Substitutions in an antibody Fv against a YecA family protein

The target is a YecA family protein from Pseudomonadota: MFDDANGPKLIYSKYGGPIEEDGITVEVRIYRLETSNEWTLEVVDDTGTSTVWEGTFSSDREAFIEFKLTVEEEGMVTFLNDPLDSEVAPVVRH

The starting Fv, numbered sequentially along each chain, is: VH: QVQLQQSAAELARPGASVKMSCKASGYSFRKHAIHWIKQRPGQGLEWIGYIRASDGKTEYNQKFRDKTTLTADKSSSTAYMQLSSLTSEDSAVYYCARLYSPGSRNSYWGQGTLVTVSA VL: QAVVTQESALTTSPGETVTLTCRSSTGAVTEDHYANWVQEKPDHLFTGLIGGTSNRAPGVPARFSGSLIGDKAALTITGAQTEDEAIYFCALRYSSHWVFGGGTKLTVL

Predicted structure:
Amino acid sequence: MFDDANGPKLIYSKYGGPIEEDGITVEVRIYRLETSNEWTLEVVDDTGTSTVWEGTFSSDREAFIEFKLTVEEEGMVTFLNDPLDSEVAPVVRH
Amino acid sequence: QVQLQQSAAELARPGASVKMSCKASGYSFRKHAIHWIKQRPGQGLEWIGYIRASDGKTEYNQKFRDKTTLTADKSSSTAYMQLSSLTSEDSAVYYCARLYSPGSRNSYWGQGTLVTVSA
Amino acid sequence: QAVVTQESALTTSPGETVTLTCRSSTGAVTEDHYANWVQEKPDHLFTGLIGGTSNRAPGVPARFSGSLIGDKAALTITGAQTEDEAIYFCALRYSSHWVFGGGTKLTVL
């Protein structure tokens, strides 16, 4: 993630933030470049493991709805780091 | 390696019930839903529903809500589907699968369980 | 209830590019439908190819790609091979429910 004084400026949605469900707390990050209208959805667990959706969203509300749908189908546990998952690294960046 | 190993074929009479299993290995069972899909001979696929392995929450296609019961046992990493009040329309191959969904990058399918309903 | 429609059959030749489509009865297919593409080979062998419109599963050959074209989801095989002869299903997500298309039988001659 870029985060320096001379890098691109990010706008964070108020829909993001810490969210607790199923006894699991994650940080929901919904952000866009200040020069873009495309929002990115990222979810970070308490160990720093990041899940980033490969597509973008036309609104921050749609990104948040997608987070809720993911939790509904998979559960909050899907965001946790699990070394027993030998198939593919869970982190994807665009 | 991720595997979904399904139980053996079932032969049943109309009106009976059958319960089939889907044993997962090679990944953390609690992190992903298990979907169930029906394929009748010579026909396409029908989505039946899913079960969230972490807590047993289910979602059903309305067509199958009164026909099917999905359960899961975390201790054995096994999902189950029960079909009730069987008719000839229930004769099909049934698959368990992990589908691509938000947060899930891989799709895996079981080998299928053939159910034959015959008088 | 939504209906997902695919071509019933397509024929191509080795080395050619072929595109399979997936249409929703409810309107345009978008990223929110989370289009999945699954290959069925003889003896009920199912392989997940593409998820979330364009995300290729690990181990799936690079000749398979997914996209949105017009109002449809699409699976493109660039440089088809004889082993690509199979039935291809798409699935679209409608909120928490999924609907499969009827499948496209691809013949490679």
């Amino acid at each position: 993630m870029f985060d320096d004084a001379n890098g691109p400026k990010l706008i964070y949605s108020k829909y993001g933030g810490p969210i607790e469900e199923d006894g699991i707390t994650v940080e929901v990050r919904i952000y866009r470049l200040e020069t873009s209208n495309e929002w990115t959805l990222e979810v970070v667990d308490d160990t720093g493991t990041s899940t980033v959706w490969e597509g973008t969203f036309s609104s921050d509300r749609e990104a948040f709805i997608e987070f809720k749908l993911t939790v509904e189908e998979e559960g909050m546990v899907t965001f946790l780091n699990d070394p027993l998952d030998s198939e593919v690294a869970p982190v994807v960046r665009h | 390696q991720v595997q979904l190993q399904q139980s053996a074929a079932e032969l049943a009479r109309p009106g009976a019930s059958v319960k089939m299993s889907c044993k997962a290995s090679g990944y953390s069972f609690r992190k992903h839903a298990i979907h169930w899909i029906k394929q009748r001979p010579g026909q396409g696929l029908e989505w039946i529903g899913y079960i969230r392995a972490s807590d047993g929450k289910t979602e059903y296609n309305q067509k199958f809500r009164d026909k099917t019961t999905l359960t899961a046992d975390k201790s054995s990493s096994t999902a189950y589907m029960q079909l009730s009040s069987l008719t000839s329309e229930d004769s099909a191959v049934y698959y368990c699968a992990r589908l691509y969904s938000p947060g899930s990058r891989n799709s895996y399918w079981g080998q299928g369980t053939l159910v034959t309903v015959s008088a | 209830q939504a209906v997902v429609t695919q071509e019933s059959a397509l024929t191509t030749s080795p080395g050619e590019t072929v595109t399979l489509t997936c249409r929703s009865s409810t309107g345009a297919v978008t990223e929110d439908h989370y289009a999945n593409w699954v290959q069925e080979k003889p003896d009920h062998l199912f392989t997940g190819l593409i998820g979330g419109t364009s995300n290729r599963a690990p181990g799936v050959p690079a000749r398979f790609s997914g996209s949105l074209i017009g109002d449809k989801a699409a699976l493109t095989i660039t440089g088809a091979q004889t082993e690509d002869e199979a039935i291809y299903f798409c699935a679209l997500r409608y909120s928490s429910h999924w609907v499969f298309g009827g499948g496209t039988k691809l013949t490679v001659l």

Every structure we look at, and every effect of a sequence change, is computed rather than measured.

We begin with VH R30->T and VH G103->T. Binder residues carry the label VH or VL, and unlabelled ones are the target's. The arginine rests against V77, and the glycine only grazes T78. In this variant, predicted recognition of the target is poorer, so the starting design stays our reference. VH T103 hydrogen bonds to E74, but the V77 contact goes, as do hydrogen bonds to T78 and E87. The new contacts apparently do not repay those losses.

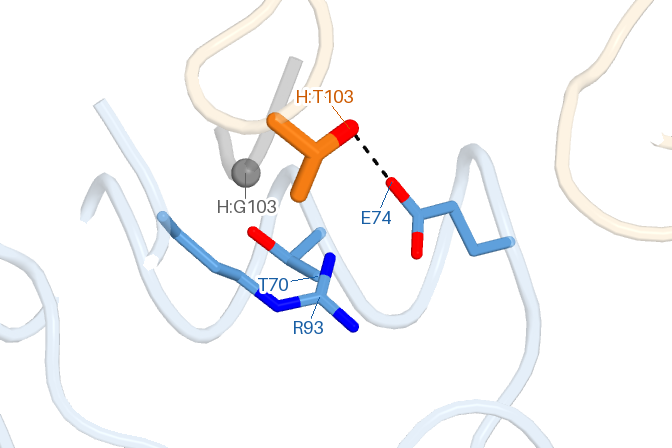
VH G103->T near T70 and E74, with the old binder laid onto the new pose, the old side chain gray, the new one orange and target residues blue. Each close-up shows one of several predicted models, with close polar atoms joined by dashes; the text counts only contacts that most of the models share.

Now take VH R30->I with VL Y34->I. The arginine lies on V77, and the tyrosine on W53 and E66. The binder bearing both is predicted to outperform the reference by far, and takes its place. VH I30 keeps the V77 contact, VL I34 just brushes E66, and VH Y100 gains hydrogen bonds to W53 and E66. Removing the VL ring may make room for that neighbour, though we cannot divide the credit.

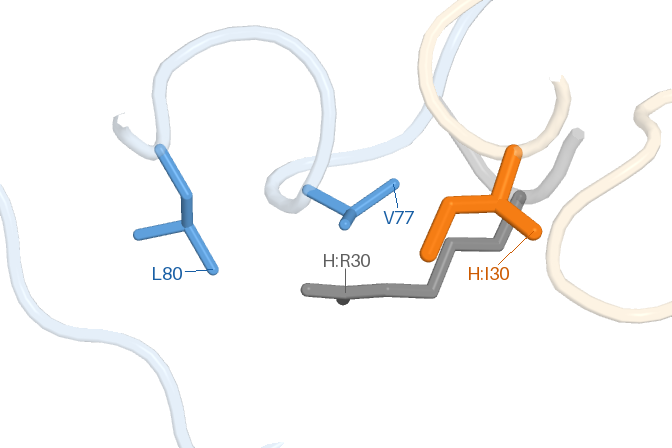
VH R30->I beside V77 and L80.

Next come VH I30->R and VH Y100->F. The isoleucine touches V77, while the tyrosine lies against T70 and E74 and hydrogen bonds to W53, E66 and T70. The pair leaves the modelled hold on the target looser. Phenylalanine has no hydroxyl to make those bonds and finds no lasting contact in exchange, a plausible cost, although the returning arginine may contribute.

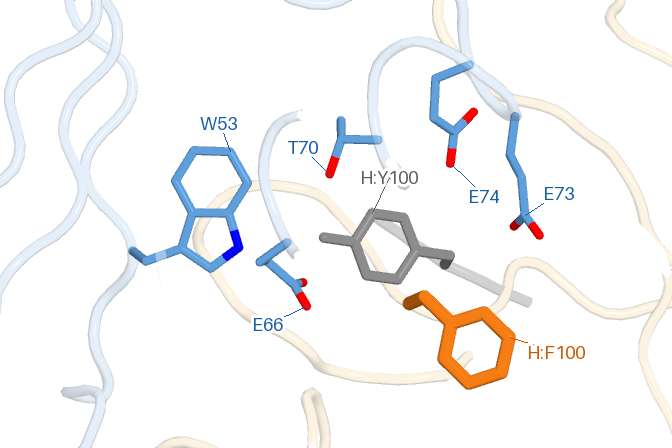
VH Y100->F with W53, E66, T70 and E74.

VH Y50->R and VH S101->R replace a tyrosine resting on E73 and a serine that skims E87. This variant is predicted to be a worse binder than the reference. The arginines form salt bridges with E72 and E74 respectively, yet VH R52 loses G75 and VH Y100 loses its bond to W53. Positive charge suits an acidic surface in principle, but here it seems to disturb existing contacts.

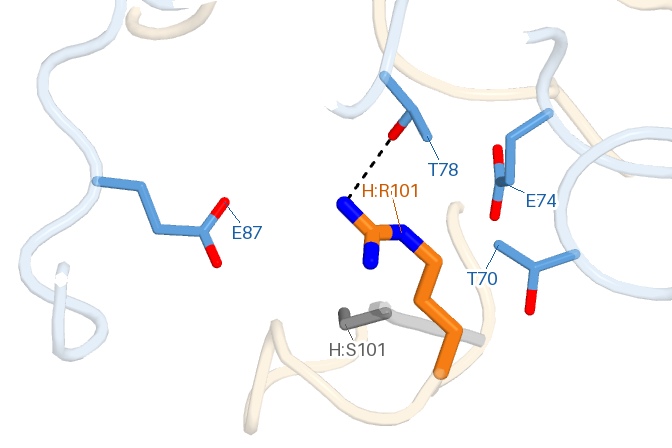
VH S101->R among T70, E74, T78 and E87.

Consider VH S28->E with VH Y100->P. The serine hydrogen bonds to D82, and the tyrosine to W53, E66 and T70. Once these are in the sequence, expected affinity is lower. The glutamate lies against P83 instead, the proline makes no stable contact, and VH K31 loses its salt bridge to D85. An acid near two aspartates and a vacated site at VH 100 could both hurt.

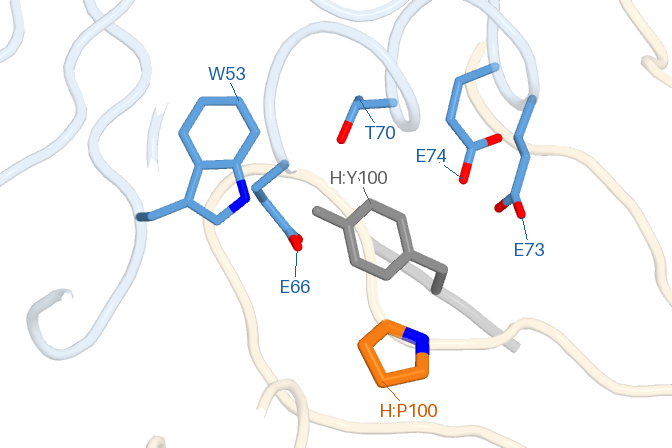
VH Y100->P with W53, E66, T70 and E74.

VH R52->Y comes alone. This arginine hydrogen bonds to the backbone of V71 and E72 and lies along E73, E74 and G75. Predicted recognition is far poorer. No reliable binding arrangement emerges, so we cannot read new contacts. The arginine probably anchors the binder by offering hydrogen bond donors to carbonyls at the end of a helix, which tyrosine cannot do in the same way.

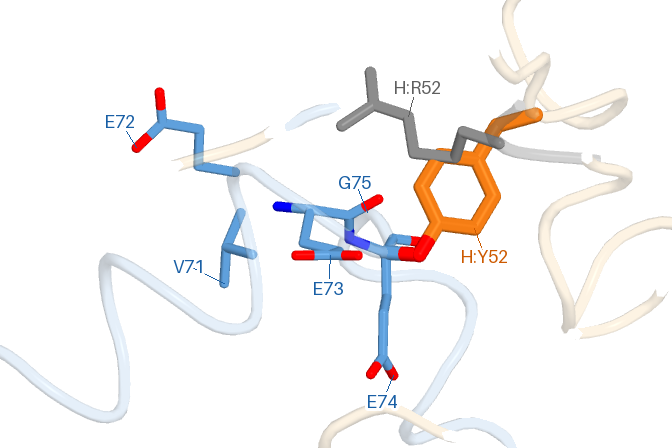
VH R52->Y beside the stretch from V71 to G75.

We turn to VH Y100->L and VL R93->L. The tyrosine has its bonds to W53, E66 and T70, and the arginine pairs with E66 and touches L69. The binder bearing these leucines is predicted to outperform the reference, and we carry both forward. VH L100 settles against L69 and E73, while VL L93 only brushes L69. So those polar contacts are dispensable together, perhaps because leucine offers nonpolar packing on the helix that phenylalanine and proline did not.

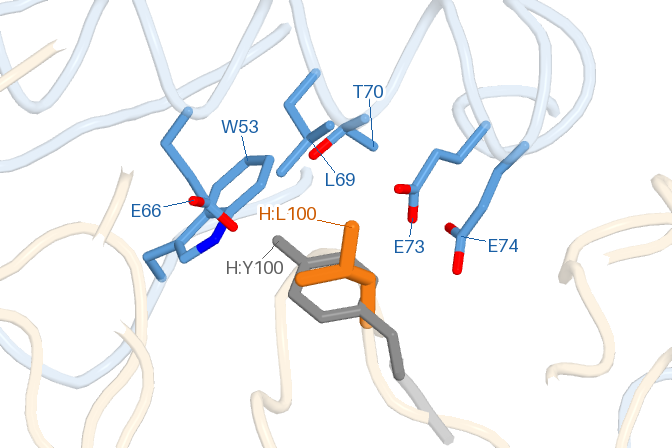
VH Y100->L with W53, E66, L69 and E73.

VL A57->F changes a residue with no regular target contact. It leaves the modelled hold tighter, and this variant becomes the reference. The phenylalanine makes no regular contact either, but hydrogen bonds appear from VL G52 to E66, VL S54 to S58 and VH R105 to T78. The effect looks indirect, possibly through the positioning of the second VL loop.

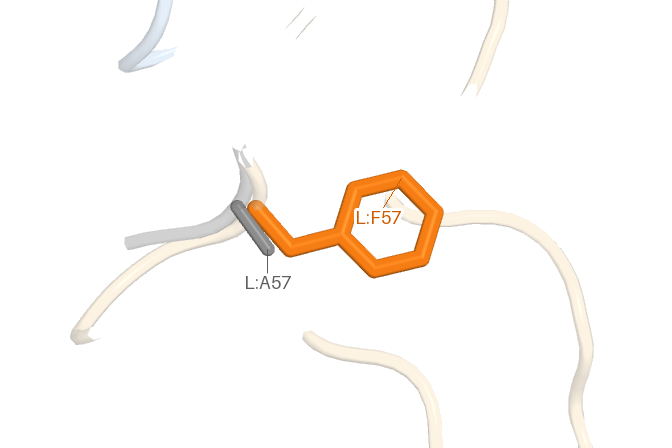
VL A57->F, with no target residue close enough to draw.

VH I30->R and VL I34->Y restore two starting residues. The VH isoleucine now skims E74 and V77, and the VL one lies against I65 and L69. We get a worse predicted binder than the reference. The arginine pairs with D82 and the tyrosine hydrogen bonds to E66, but VL G52 loses its own bond to E66. The ring may crowd that spot, which would fit the earlier gain when both residues left.

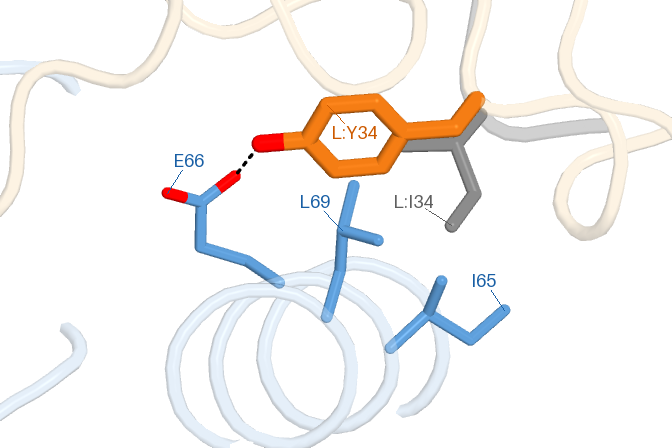
VL I34->Y against I65, E66 and L69.

Now we try VH G26->A and VH H35->N. The glycine backbone hydrogen bonds to S86, and the histidine to E73. With these in the sequence, expected affinity is much lower. Both bonds vanish, along with the packing of VH H32 on E74. Asparagine may be too short to reach E73, and alanine may strain a turn suited to glycine; either could account for the drop.

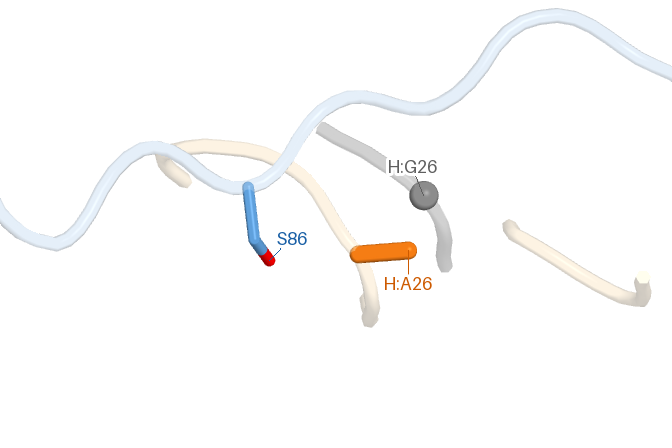
VH G26->A next to S86.

VH Y27->R and VH S101->I replace a tyrosine lying on E87 and a serine grazing W53. In this variant, predicted recognition is far poorer. The isoleucine still only grazes W53. The arginine reaches D85 and V88, while VH V2, VH G26 and VH S28 lose contacts with E87, S86 and D82. That pattern suggests the tyrosine helps hold the first VH loop against the target's tail.

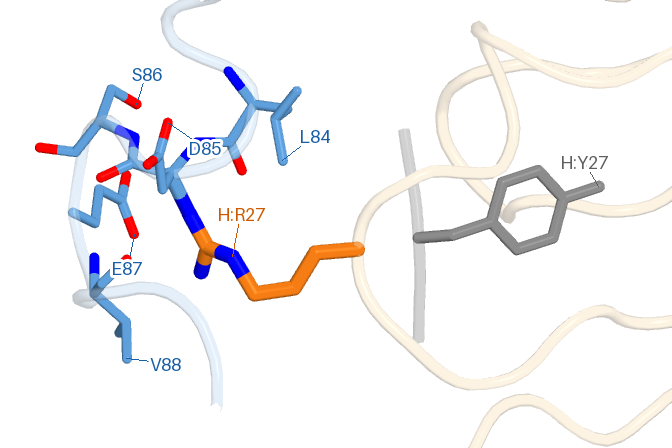
VH Y27->R along the stretch from L84 to V88.

Take VH L100->I with VH G103->E. The leucine touches L69, E73 and E74, and the glycine makes a backbone-to-backbone hydrogen bond with E54. The binder bearing them is predicted to underperform the reference. Isoleucine keeps the leucine's partners and adds T70, but the glutamate finds no partner, and VH R105 lets go of T78. I suspect the glutamate, an acid facing an acidic target, though it is not tested alone.

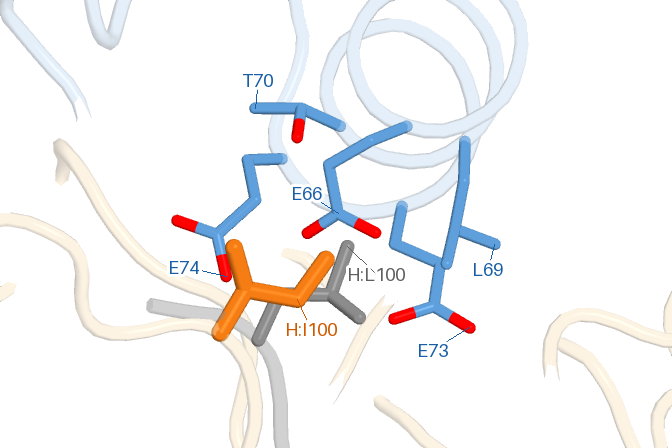
VH L100->I against L69, T70, E73 and E74.

VH I30->N replaces a side chain that only skims E74 and V77. It leaves the modelled hold about as it was, and we keep the reference. Asparagine merely brushes V77. By this stage the position seems peripheral, with no particular need for a hydrophobic side chain.

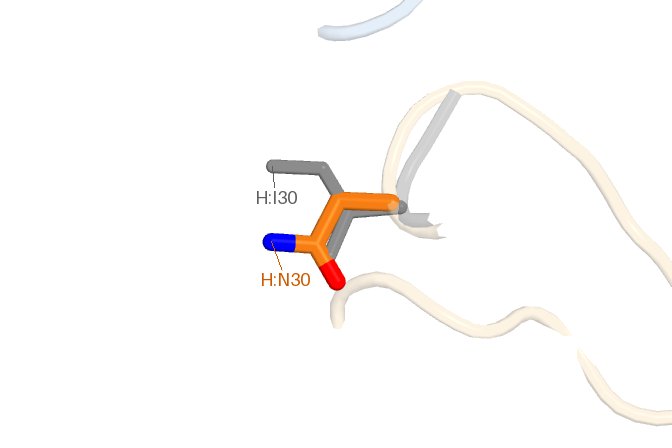
VH I30->N, with no target residue close enough to draw.

Next are VH Y50->T and VL R56->Y. The tyrosine rests on E73, and the arginine lightly touches G55. This variant is predicted to be a far worse binder. Threonine hardly reaches E73, the new tyrosine only skims E54 and G55, and VH H32 loses its hydrogen bond to E74. Losing the ring may loosen the fit around E73, but the VL substitution could share the cost.

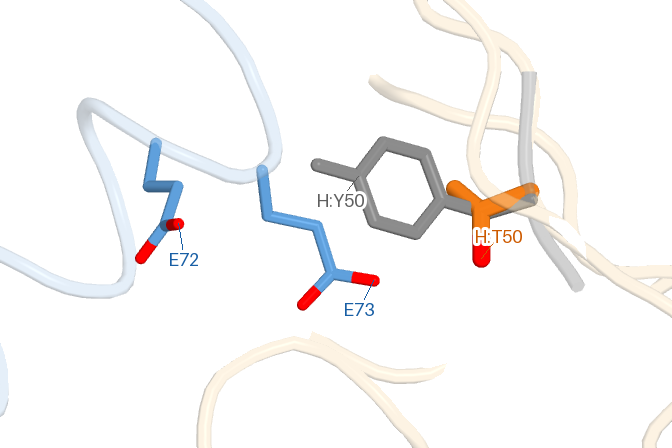
VH Y50->T near E72 and E73.

VH G26->Y and VH G103->M replace glycines whose backbones bond to S86 and E54. Once both are in, expected affinity is lower. The tyrosine preserves the S86 bond. Methionine touches T51 but gives up E54, and VH R105 again loses T78. Since glutamate at VH 103 came with the same losses, this loop may simply fit best with glycine.

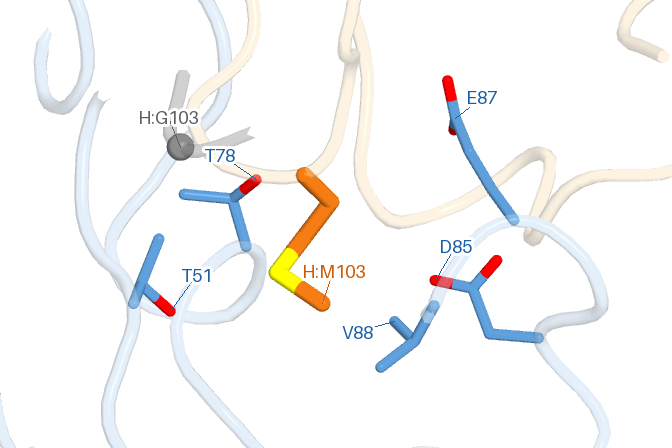
VH G103->M with T51, T78 and E87, the old binder laid onto the new pose.

Now consider VL D32->W and VL N55->F. The aspartate forms a salt bridge with R61, and the asparagine hydrogen bonds to the backbone of G55 and T56. Predicted recognition is poorer. Tryptophan lies on I65 and K68, and phenylalanine on W53, E54, G55 and F57, but the original polar bonds are gone, and VL E31 loses its bond to S59. Aromatic bulk seems a poor exchange for these specific pairings.

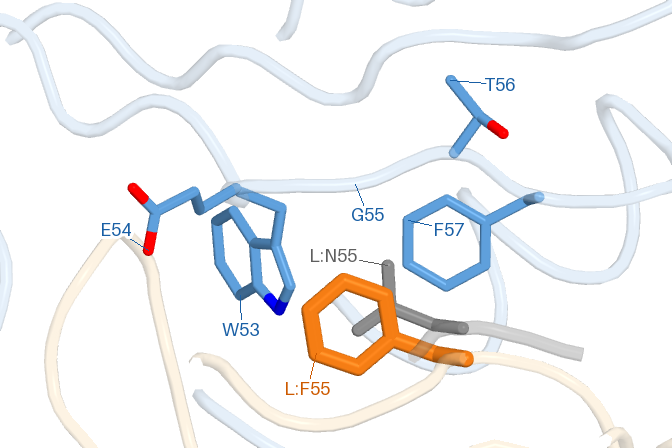
VL N55->F beside the stretch from W53 to F57.

The best design overall, predicted to bind far better than the start, carries VH R30->I, VH Y100->L, VL Y34->I, VL A57->F and VL R93->L: VH: QVQLQQSAAELARPGASVKMSCKASGYSFIKHAIHWIKQRPGQGLEWIGYIRASDGKTEYNQKFRDKTTLTADKSSSTAYMQLSSLTSEDSAVYYCARLLSPGSRNSYWGQGTLVTVSA VL: QAVVTQESALTTSPGETVTLTCRSSTGAVTEDHIANWVQEKPDHLFTGLIGGTSNRFPGVPARFSGSLIGDKAALTITGAQTEDEAIYFCALLYSSHWVFGGGTKLTVL

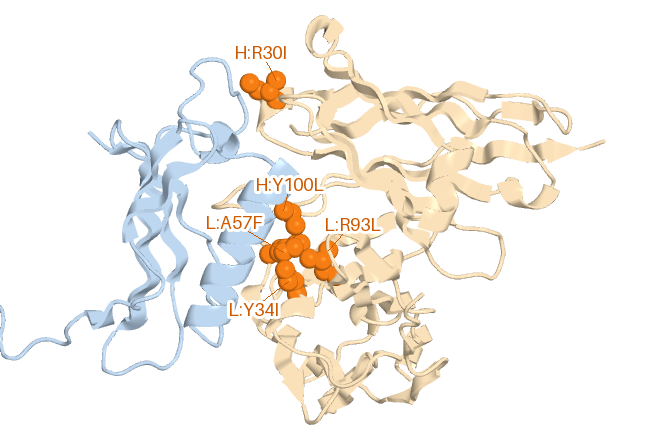
The whole final complex, with the target pale blue, the binder pale orange and the side chains that differ from the start as orange spheres.

So what does this target want? The predictions favor a binder that surrounds the helix running from R61 to E74. Arginine at VH 52, bonded to the backbone of V71 and E72, has the clearest support. They also favor VH Y50 and VH H35 against E73, and aliphatic side chains at VH 100 and VL 34 against L69 and its neighbours, with leucine accompanying them at VL 93. On one flank, VH G26, VH Y27, VH S28, VH K31 and VH R98 hold the tail from D82 to E87. On the other, VL D32 pairs with R61, VL N55 bonds to the target's backbone, and phenylalanine at VL 57 helps without direct contact.

The predictions argue against replacing the glycines at VH 26 and VH 103, trading polar pairings for large rings, or adding arginines merely because the target is acidic. Most of that evidence comes from paired substitutions, so treat each single position with some caution, and judge a new contact by what it displaces.